# Interface variants of a minibinder against ribosomal protein bS6

The target is small ribosomal subunit protein bS6 from Thermotoga maritima.

Target sequence: MAYVKERIYESMFIIAPNVPEEERENLVERVKKIIEERVKGKIDKVERMGMRKFAYEIKKFNEGDYTVIYFRCDGQNLQELENFYRVTPEIIRWQTFRRFDLEKKERKAQREKAAAEATESSEGGSED

Starting binder sequence: DVELSIKQLYRMLRMYRAGLIPFDGPADEFEKALESGDAEAVNRFVNENMPEAIKQYLELVAQ

The predicted pose of the binder on its target:
Amino acid sequence: MAYVKERIYESMFIIAPNVPEEERENLVERVKKIIEERVKGKIDKVERMGMRKFAYEIKKFNEGDYTVIYFRCDGQNLQELENFYRVTPEIIRWQTFRRFDLEKKERKAQREKAAAEATESSEGGSED
Amino acid sequence: DVELSIKQLYRMLRMYRAGLIPFDGPADEFEKALESGDAEAVNRFVNENMPEAIKQYLELVAQ
Repeated sequence: MAYVKERIYESMFIIAPNVPEEERENLVERVKKIIEERVKGKIDKVERMGMRKFAYEIKKFNEGDYTVIYFRCDGQNLQELENFYRVTPEIIRWQTFRRFDLEKKERKAQREKAAAEATESSEGGSED
Repeated sequence: DVELSIKQLYRMLRMYRAGLIPFDGPADEFEKALESGDAEAVNRFVNENMPEAIKQYLELVAQ
């Protein structure tokens, strides 16, 4: 069930291109597990964007394997994800944003769903 | 002048922070403006302060 303090995040990370593809796949799965198990987050979407060329050199690389994960959590343990990025040398850049626009849309949808369910309850109880 | 949705503006910020677009403006202020959710105000901000970043973003998403 959603909590009143549920937040929506978008987290981007870039894996160094010299990491073999199989290991890059394993690393993406580890990030997902950190989000689910340590951040206590619920993943909405994982976008594997693939190898992308940088506009400038980052840690001696001109490209990297780019992934974006959308997830929900209460924000209490978000630093577990940041800590994992910080201590994982294969991840050469990362940034996490809070998506206030998506949170606003979700609250509106939840209010509309609750209103619809209240109508169904009164329909079953007496008149229409 | 270009008008982007809030969703597109977040995508642009992400690409900017990822190093896919050259820095040419106040990214921290852009991010703070996005938190307001006022698409008109944010579009005015980026068109006035980050015109090259918008051009680069549009070229990248057109591919």

All structures and effects described here come from computation, and none was measured experimentally.

## 1. R14K

The change R14K, in helix 1 of the binder, ranks far lower than the starting sequence. Binder Arg14 forms a salt bridge with target Glu10, hydrogen-bonds to Tyr70 and lies against Met12, Val68 and Phe97. The lysine mutant cannot be placed reliably, which suggests that positive charge alone does not satisfy this partly hydrophobic site. The parent sequence, meaning the best design so far, is retained.

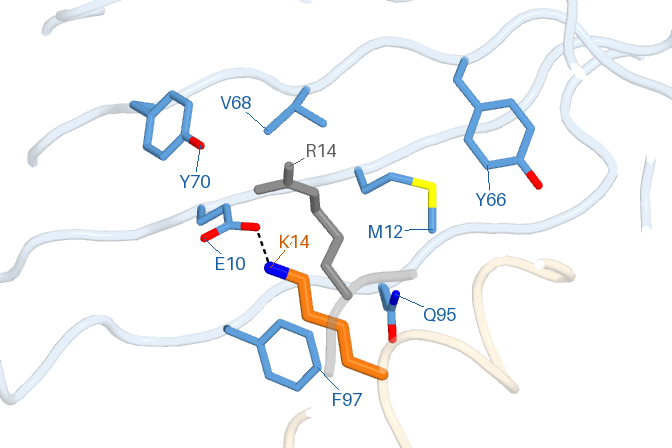
R14K, with the old side chain in gray, the new one in orange and target residues, including Glu10, Met12 and Tyr70, in blue. Dashes in these pictures mark polar contacts in a single prediction; the discussion ignores those that don't recur across predictions.

## 2. R17E

Predicted binding is much weaker with R17E. Binder Arg17, a turn further along helix 1, rests on target Gln95 and Phe97 and makes a backbone hydrogen bond to Arg93. Glutamate shortens the side chain and reverses its charge, and no dependable binding mode emerges.

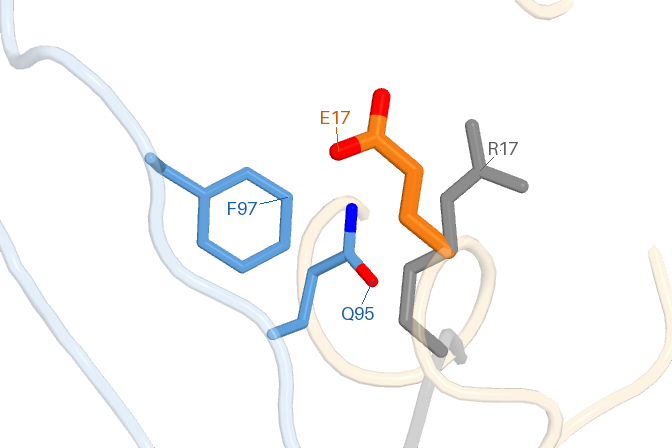
R17E beside target Gln95 and Phe97.

## 3. R14D and F23A

Together, R14D and F23A are computed to be highly unfavorable. The mutant's position on the target is uncertain. Aspartate could be repelled by target Glu10, while binder Phe23, a loop residue without stable target contacts, might support the binder's fold. The two effects cannot be separated.

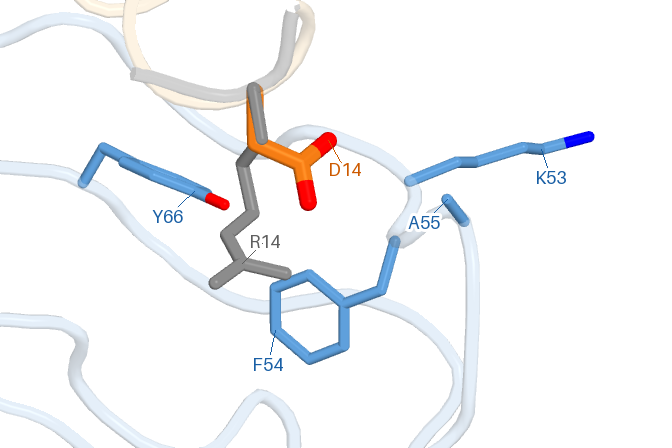
R14D near target Lys53, Phe54, Ala55 and Tyr66, with the old binder overlaid on the new pose.

## 4. R17S and A18M

The mutant carrying R17S and A18M ranks lower than the parent sequence. Binder Ser17 keeps the backbone hydrogen bond to target Arg93 but loses the packing against Gln95 and Phe97. Where binder Ala18 touched target Met12 and Tyr66, methionine extends to Phe13, Ile14, Arg93 and Trp94. The binder shifts, and its Ile6 and Tyr10 leave target Asp101, so the added packing may come at a cost elsewhere on helix 1.

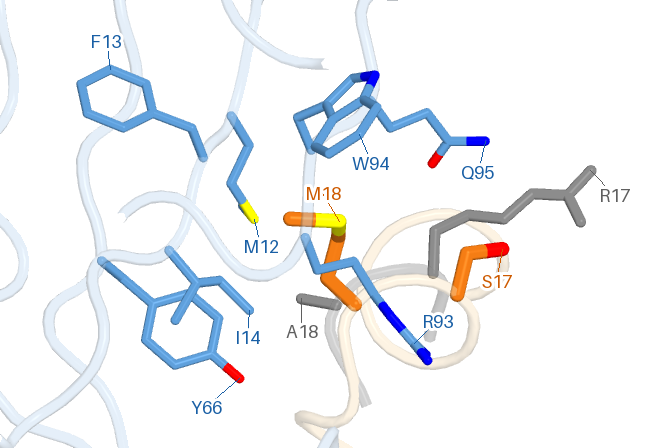
R17S and A18M among target Met12, Ile14, Tyr66, Arg93 and Trp94.

## 5. R17I

With R17I, predicted binding is far weaker. The complex is too uncertain for contacts to be assigned. Isoleucine branches close to the backbone and plausibly cannot lie along target Gln95 and Phe97 as the long, flexible arginine does.

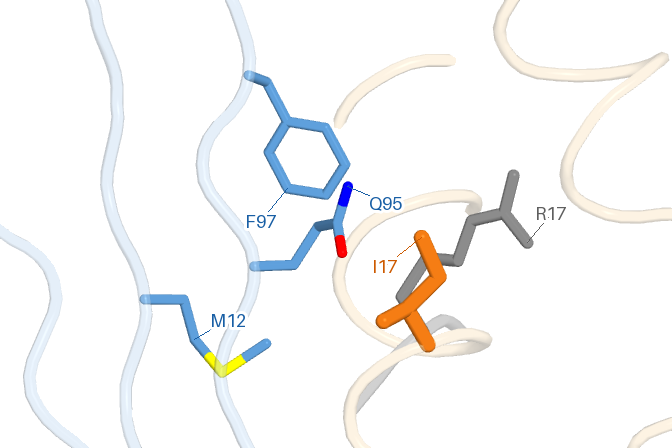
R17I with target Met12, Gln95 and Phe97.

## 6. L20M

L20M, in the loop after helix 1, is computed to be unfavorable. Both side chains contact target Tyr66. Binder Arg14 loses its contact with target Val68, while binder Tyr10 and Glu31 gain hydrogen bonds to the target's Arg98 backbone and Gln95, respectively. These mixed differences do not clearly explain the result.

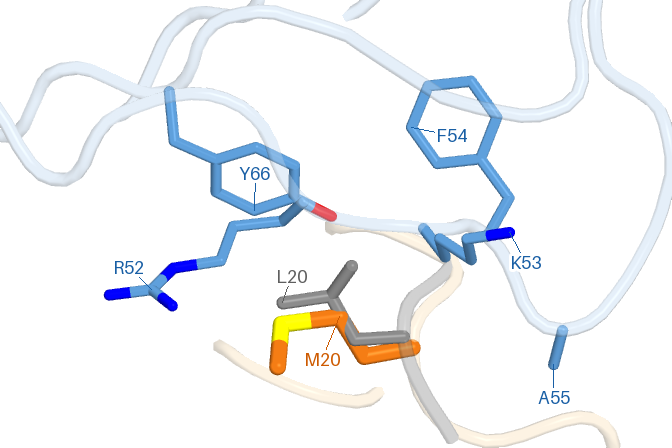
L20M beside target Phe54, Ala55 and Tyr66.

## 7. I6L and G37N

The combination of I6L and G37N ranks higher and becomes the parent sequence. Binder Leu6 touches target Asp101, as isoleucine did. Binder Gly37, in a loop, had no persistent contact, whereas asparagine hydrogen-bonds to the backbone of target Phe100 and Asp101 and packs against Phe100 and Lys104. An amide suits exposed backbone groups and is the likelier source of the gain, although neither change is tested alone.

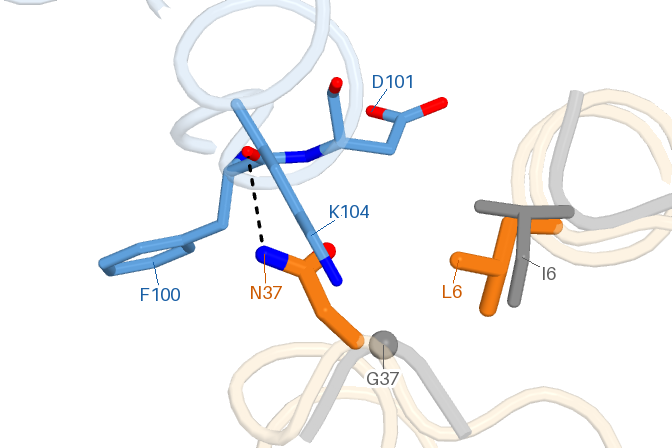
I6L and G37N with target Phe100, Asp101 and Lys104.

## 8. R14L

On the new parent sequence, R14L ranks much lower. Binder Leu14 lacks the arginine's polar bonds to target Glu10 and Tyr70 and sits against Gln95 and Phe97 in a shifted complex. Binder Arg11 pairs with target Glu10, but binder Leu6 and Tyr10 lose target Asp101. The penalty may reflect this displacement as much as the side chain itself.

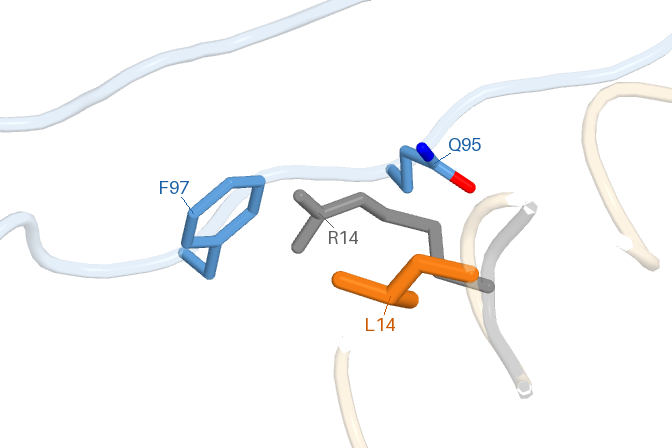
R14L near target Gln95 and Phe97, with the old binder superposed on the new pose.

## 9. M15Y and R17L

Predicted binding is weaker when M15Y is combined with R17L. Binder Met15 had no regular partner, and tyrosine only grazes target Arg52 and Tyr66. Binder Leu17 keeps the backbone hydrogen bond to target Arg93 and lies on Gln95 and Phe97. Binder Arg14, however, loses its hydrogen bond to target Tyr70, a possible cost that cannot be assigned to either change.

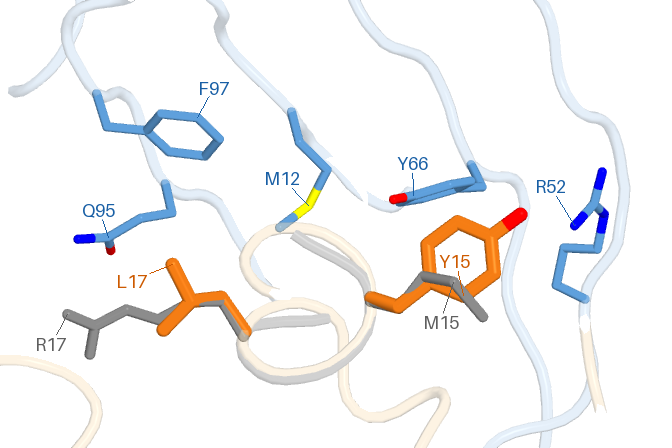
M15Y and R17L with target Arg52, Tyr66, Gln95 and Phe97.

## 10. L13E and R14D

L13E with R14D is computed to be very unfavorable. In the parent sequence, binder Leu13 and Arg14 both contact target Phe97, while the mutant has no well-defined placement. Two carboxylates are probably a poor match for an aromatic surface next to target Glu10.

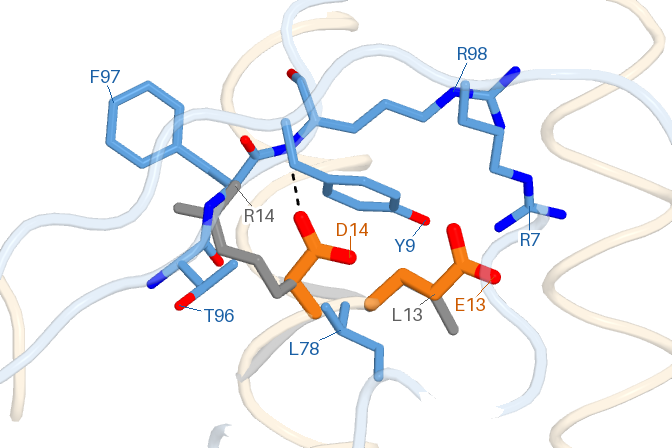
L13E and R14D near target Thr96, Phe97 and Arg98, with the old binder overlaid on the new pose.

## 11. R14N and N37Y

The R14N and N37Y mutant ranks far below the parent sequence. Binder Asn14 touches only target Gln95, and binder Tyr37 lies against target Asp101 and Lys104 without the asparagine's hydrogen bonds. The binder moves, bringing its Lys7 into a salt bridge with target Glu47 but also near the like-charged Lys45. Losses at both mutated sites probably contribute.

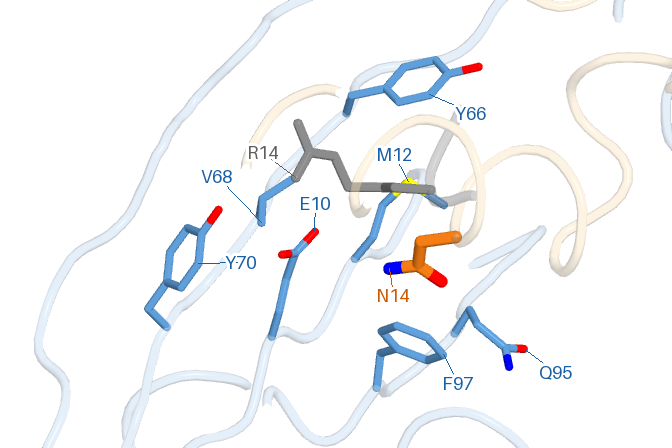
R14N with target Glu10, Met12, Tyr70 and Gln95.

## 12. L6M and R14L

Pairing L6M with R14L gives weaker predicted binding. Binder Met6 still touches target Asp101, and binder Leu14 sits on target Met12 and Val68. Binder Arg11 gains a salt bridge to target Glu47 and a hydrogen bond to Tyr70, perhaps partly replacing the lost arginine. Meanwhile, binder Asn37 loses its hydrogen bonds to the target backbone, and binder Arg17 leaves target Gln95.

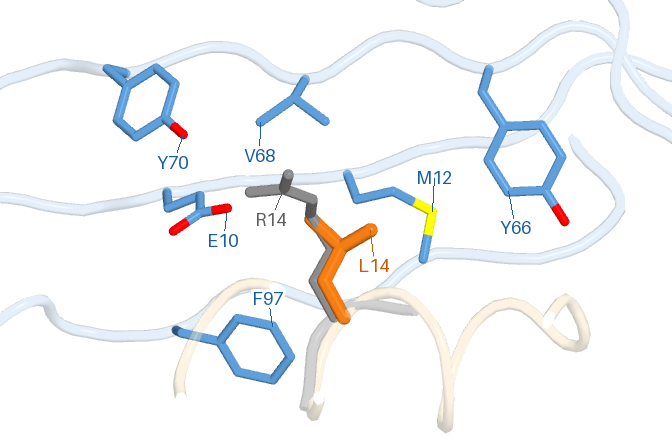
R14L among target Glu10, Met12, Val68 and Tyr70.

## 13. R14F and I21V

R14F together with I21V ranks much lower. No reliable arrangement of the complex is found. A rigid ring may fit poorly where arginine crossed target Met12 and Val68. Binder Ile21 only brushed target Ala55 and Tyr56, but an effect of valine on that binder loop cannot be excluded.

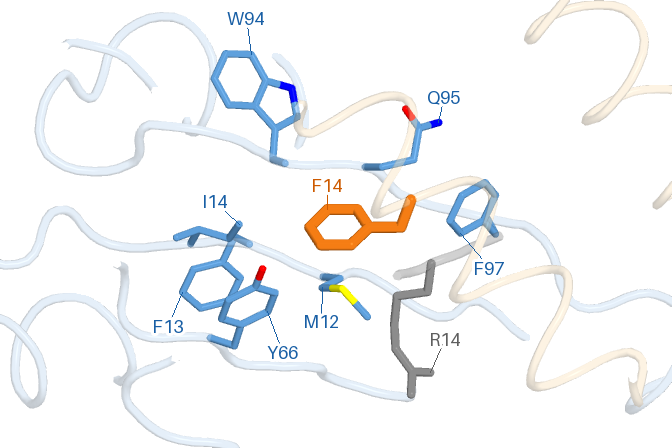
R14F near target Met12, Tyr66, Gln95 and Phe97.

## 14. A18G and P22K

The changes A18G and P22K are computed to be favorable, and both are carried forward. Binder Gly18 exchanges the alanine's packing on target Met12 and Tyr66 for a backbone hydrogen bond to Tyr66. In the following loop, binder Lys22 rests on target Tyr56, whereas proline touched Ala55. Glycine may let the helix end approach more closely, and the methylene groups of lysine suit an aromatic ring; either could account for the gain.

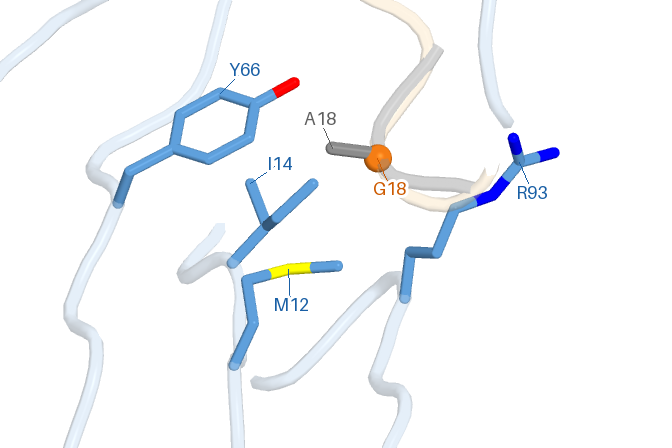
A18G with target Met12, Ile14, Tyr66 and Arg93.

## 15. G18M and E35N

Predicted binding becomes far weaker with G18M and E35N. Binder Met18 keeps the backbone hydrogen bond to target Tyr66 and adds contacts with Met12, Ile14 and Arg93 through Gln95. Binder Asn35, in helix 2, loses the glutamate's contact with target Phe100. As in mutant 4, the binder shifts and its residues 6 and 10 leave target Asp101, suggesting that bulk at position 18 displaces helix 1.

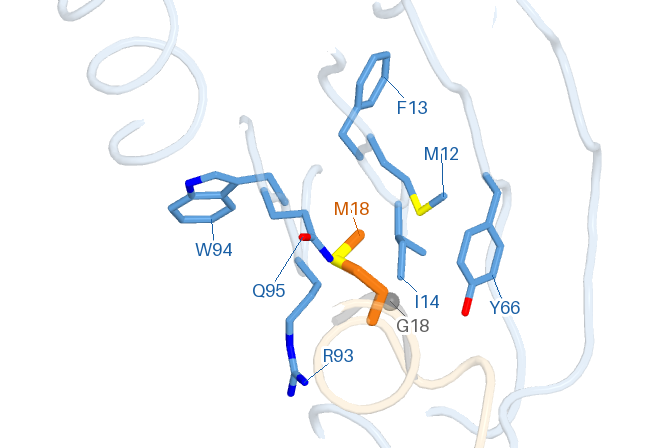
G18M among target Met12, Ile14, Tyr66, Arg93 and Trp94.

## 16. R14L

Introduced into the parent sequence containing Gly18 and Lys22, R14L ranks higher and is kept. Binder Leu14 packs against target Glu10, Met12, Val68 and Phe97, just as arginine did. Binder Arg11 takes over the hydrogen bond to target Tyr70 and forms a salt bridge with Glu47.

The same change ranks much lower in mutant 8, which differs only at binder positions 18 and 22. The new residues there plausibly hold helix 1 in place, so that leucine can cover the hydrophobic patch while binder Arg11 serves its polar edge.

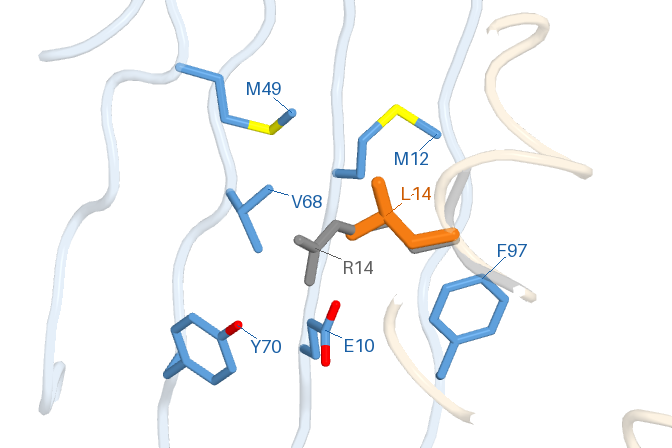
R14L with target Glu10, Met12, Val68, Tyr70 and Phe97.

## 17. L14W and R17Q

The pair L14W and R17Q is computed to be strongly unfavorable, and the parent sequence stands. The mutant cannot be positioned with confidence. Tryptophan may be too large for the site that leucine fills, and glutamine may cover target Gln95 and Phe97 less well than arginine.

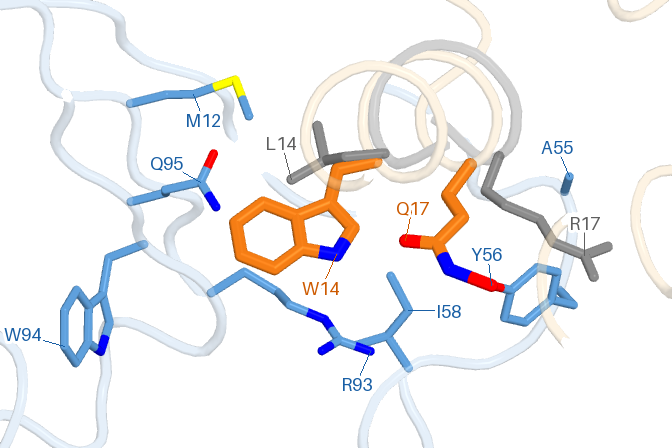
L14W and R17Q near target Met12, Tyr56, Arg93 and Gln95, with the old binder superposed on the new pose.

## Final design and preferences of the target

The best design is mutant 16, which carries I6L, R14L, A18G, P22K and G37N. It ranks far higher than the starting sequence, and its interface is predicted with confidence.

Final binder sequence: DVELSLKQLYRMLLMYRGGLIKFDGPADEFEKALESNDAEAVNRFVNENMPEAIKQYLELVAQ

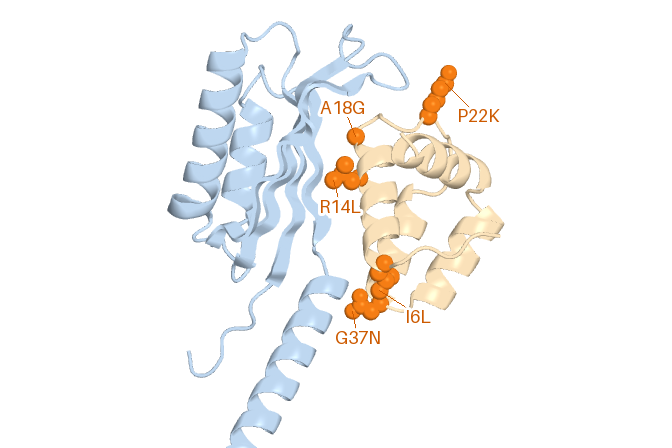
The final complex, with the target in pale blue, the binder in pale orange and side chains that differ from the start as orange spheres.

The predictions favor a binder whose helix 1 covers target Met12, Val68 and Phe97, using Leu13, Leu14 and the long side chain of Arg17. Leucine at binder position 14 is preferred over arginine only alongside Gly18 and Lys22, with Arg11 reaching target Glu47 and Tyr70. At one end of the interface, the favored design uses binder Gly18 and Gly19 for backbone hydrogen bonds to target Tyr66 and Ala55, and binder Leu20 and Lys22 for packing on target Tyr66 and Tyr56. At the other, binder Leu6, Tyr10, Glu35 and the amide of Asn37 engage the region around target Phe100 and Asp101.

The predictions disfavor mutants with lysine, short polar or aromatic residues at binder position 14, any tested replacement of Arg17, or methionine at position 18 or 20, although many of these changes are seen only in pairs. Overall, they favor keeping both ends of the interface seated over adding local contacts that displace the binder.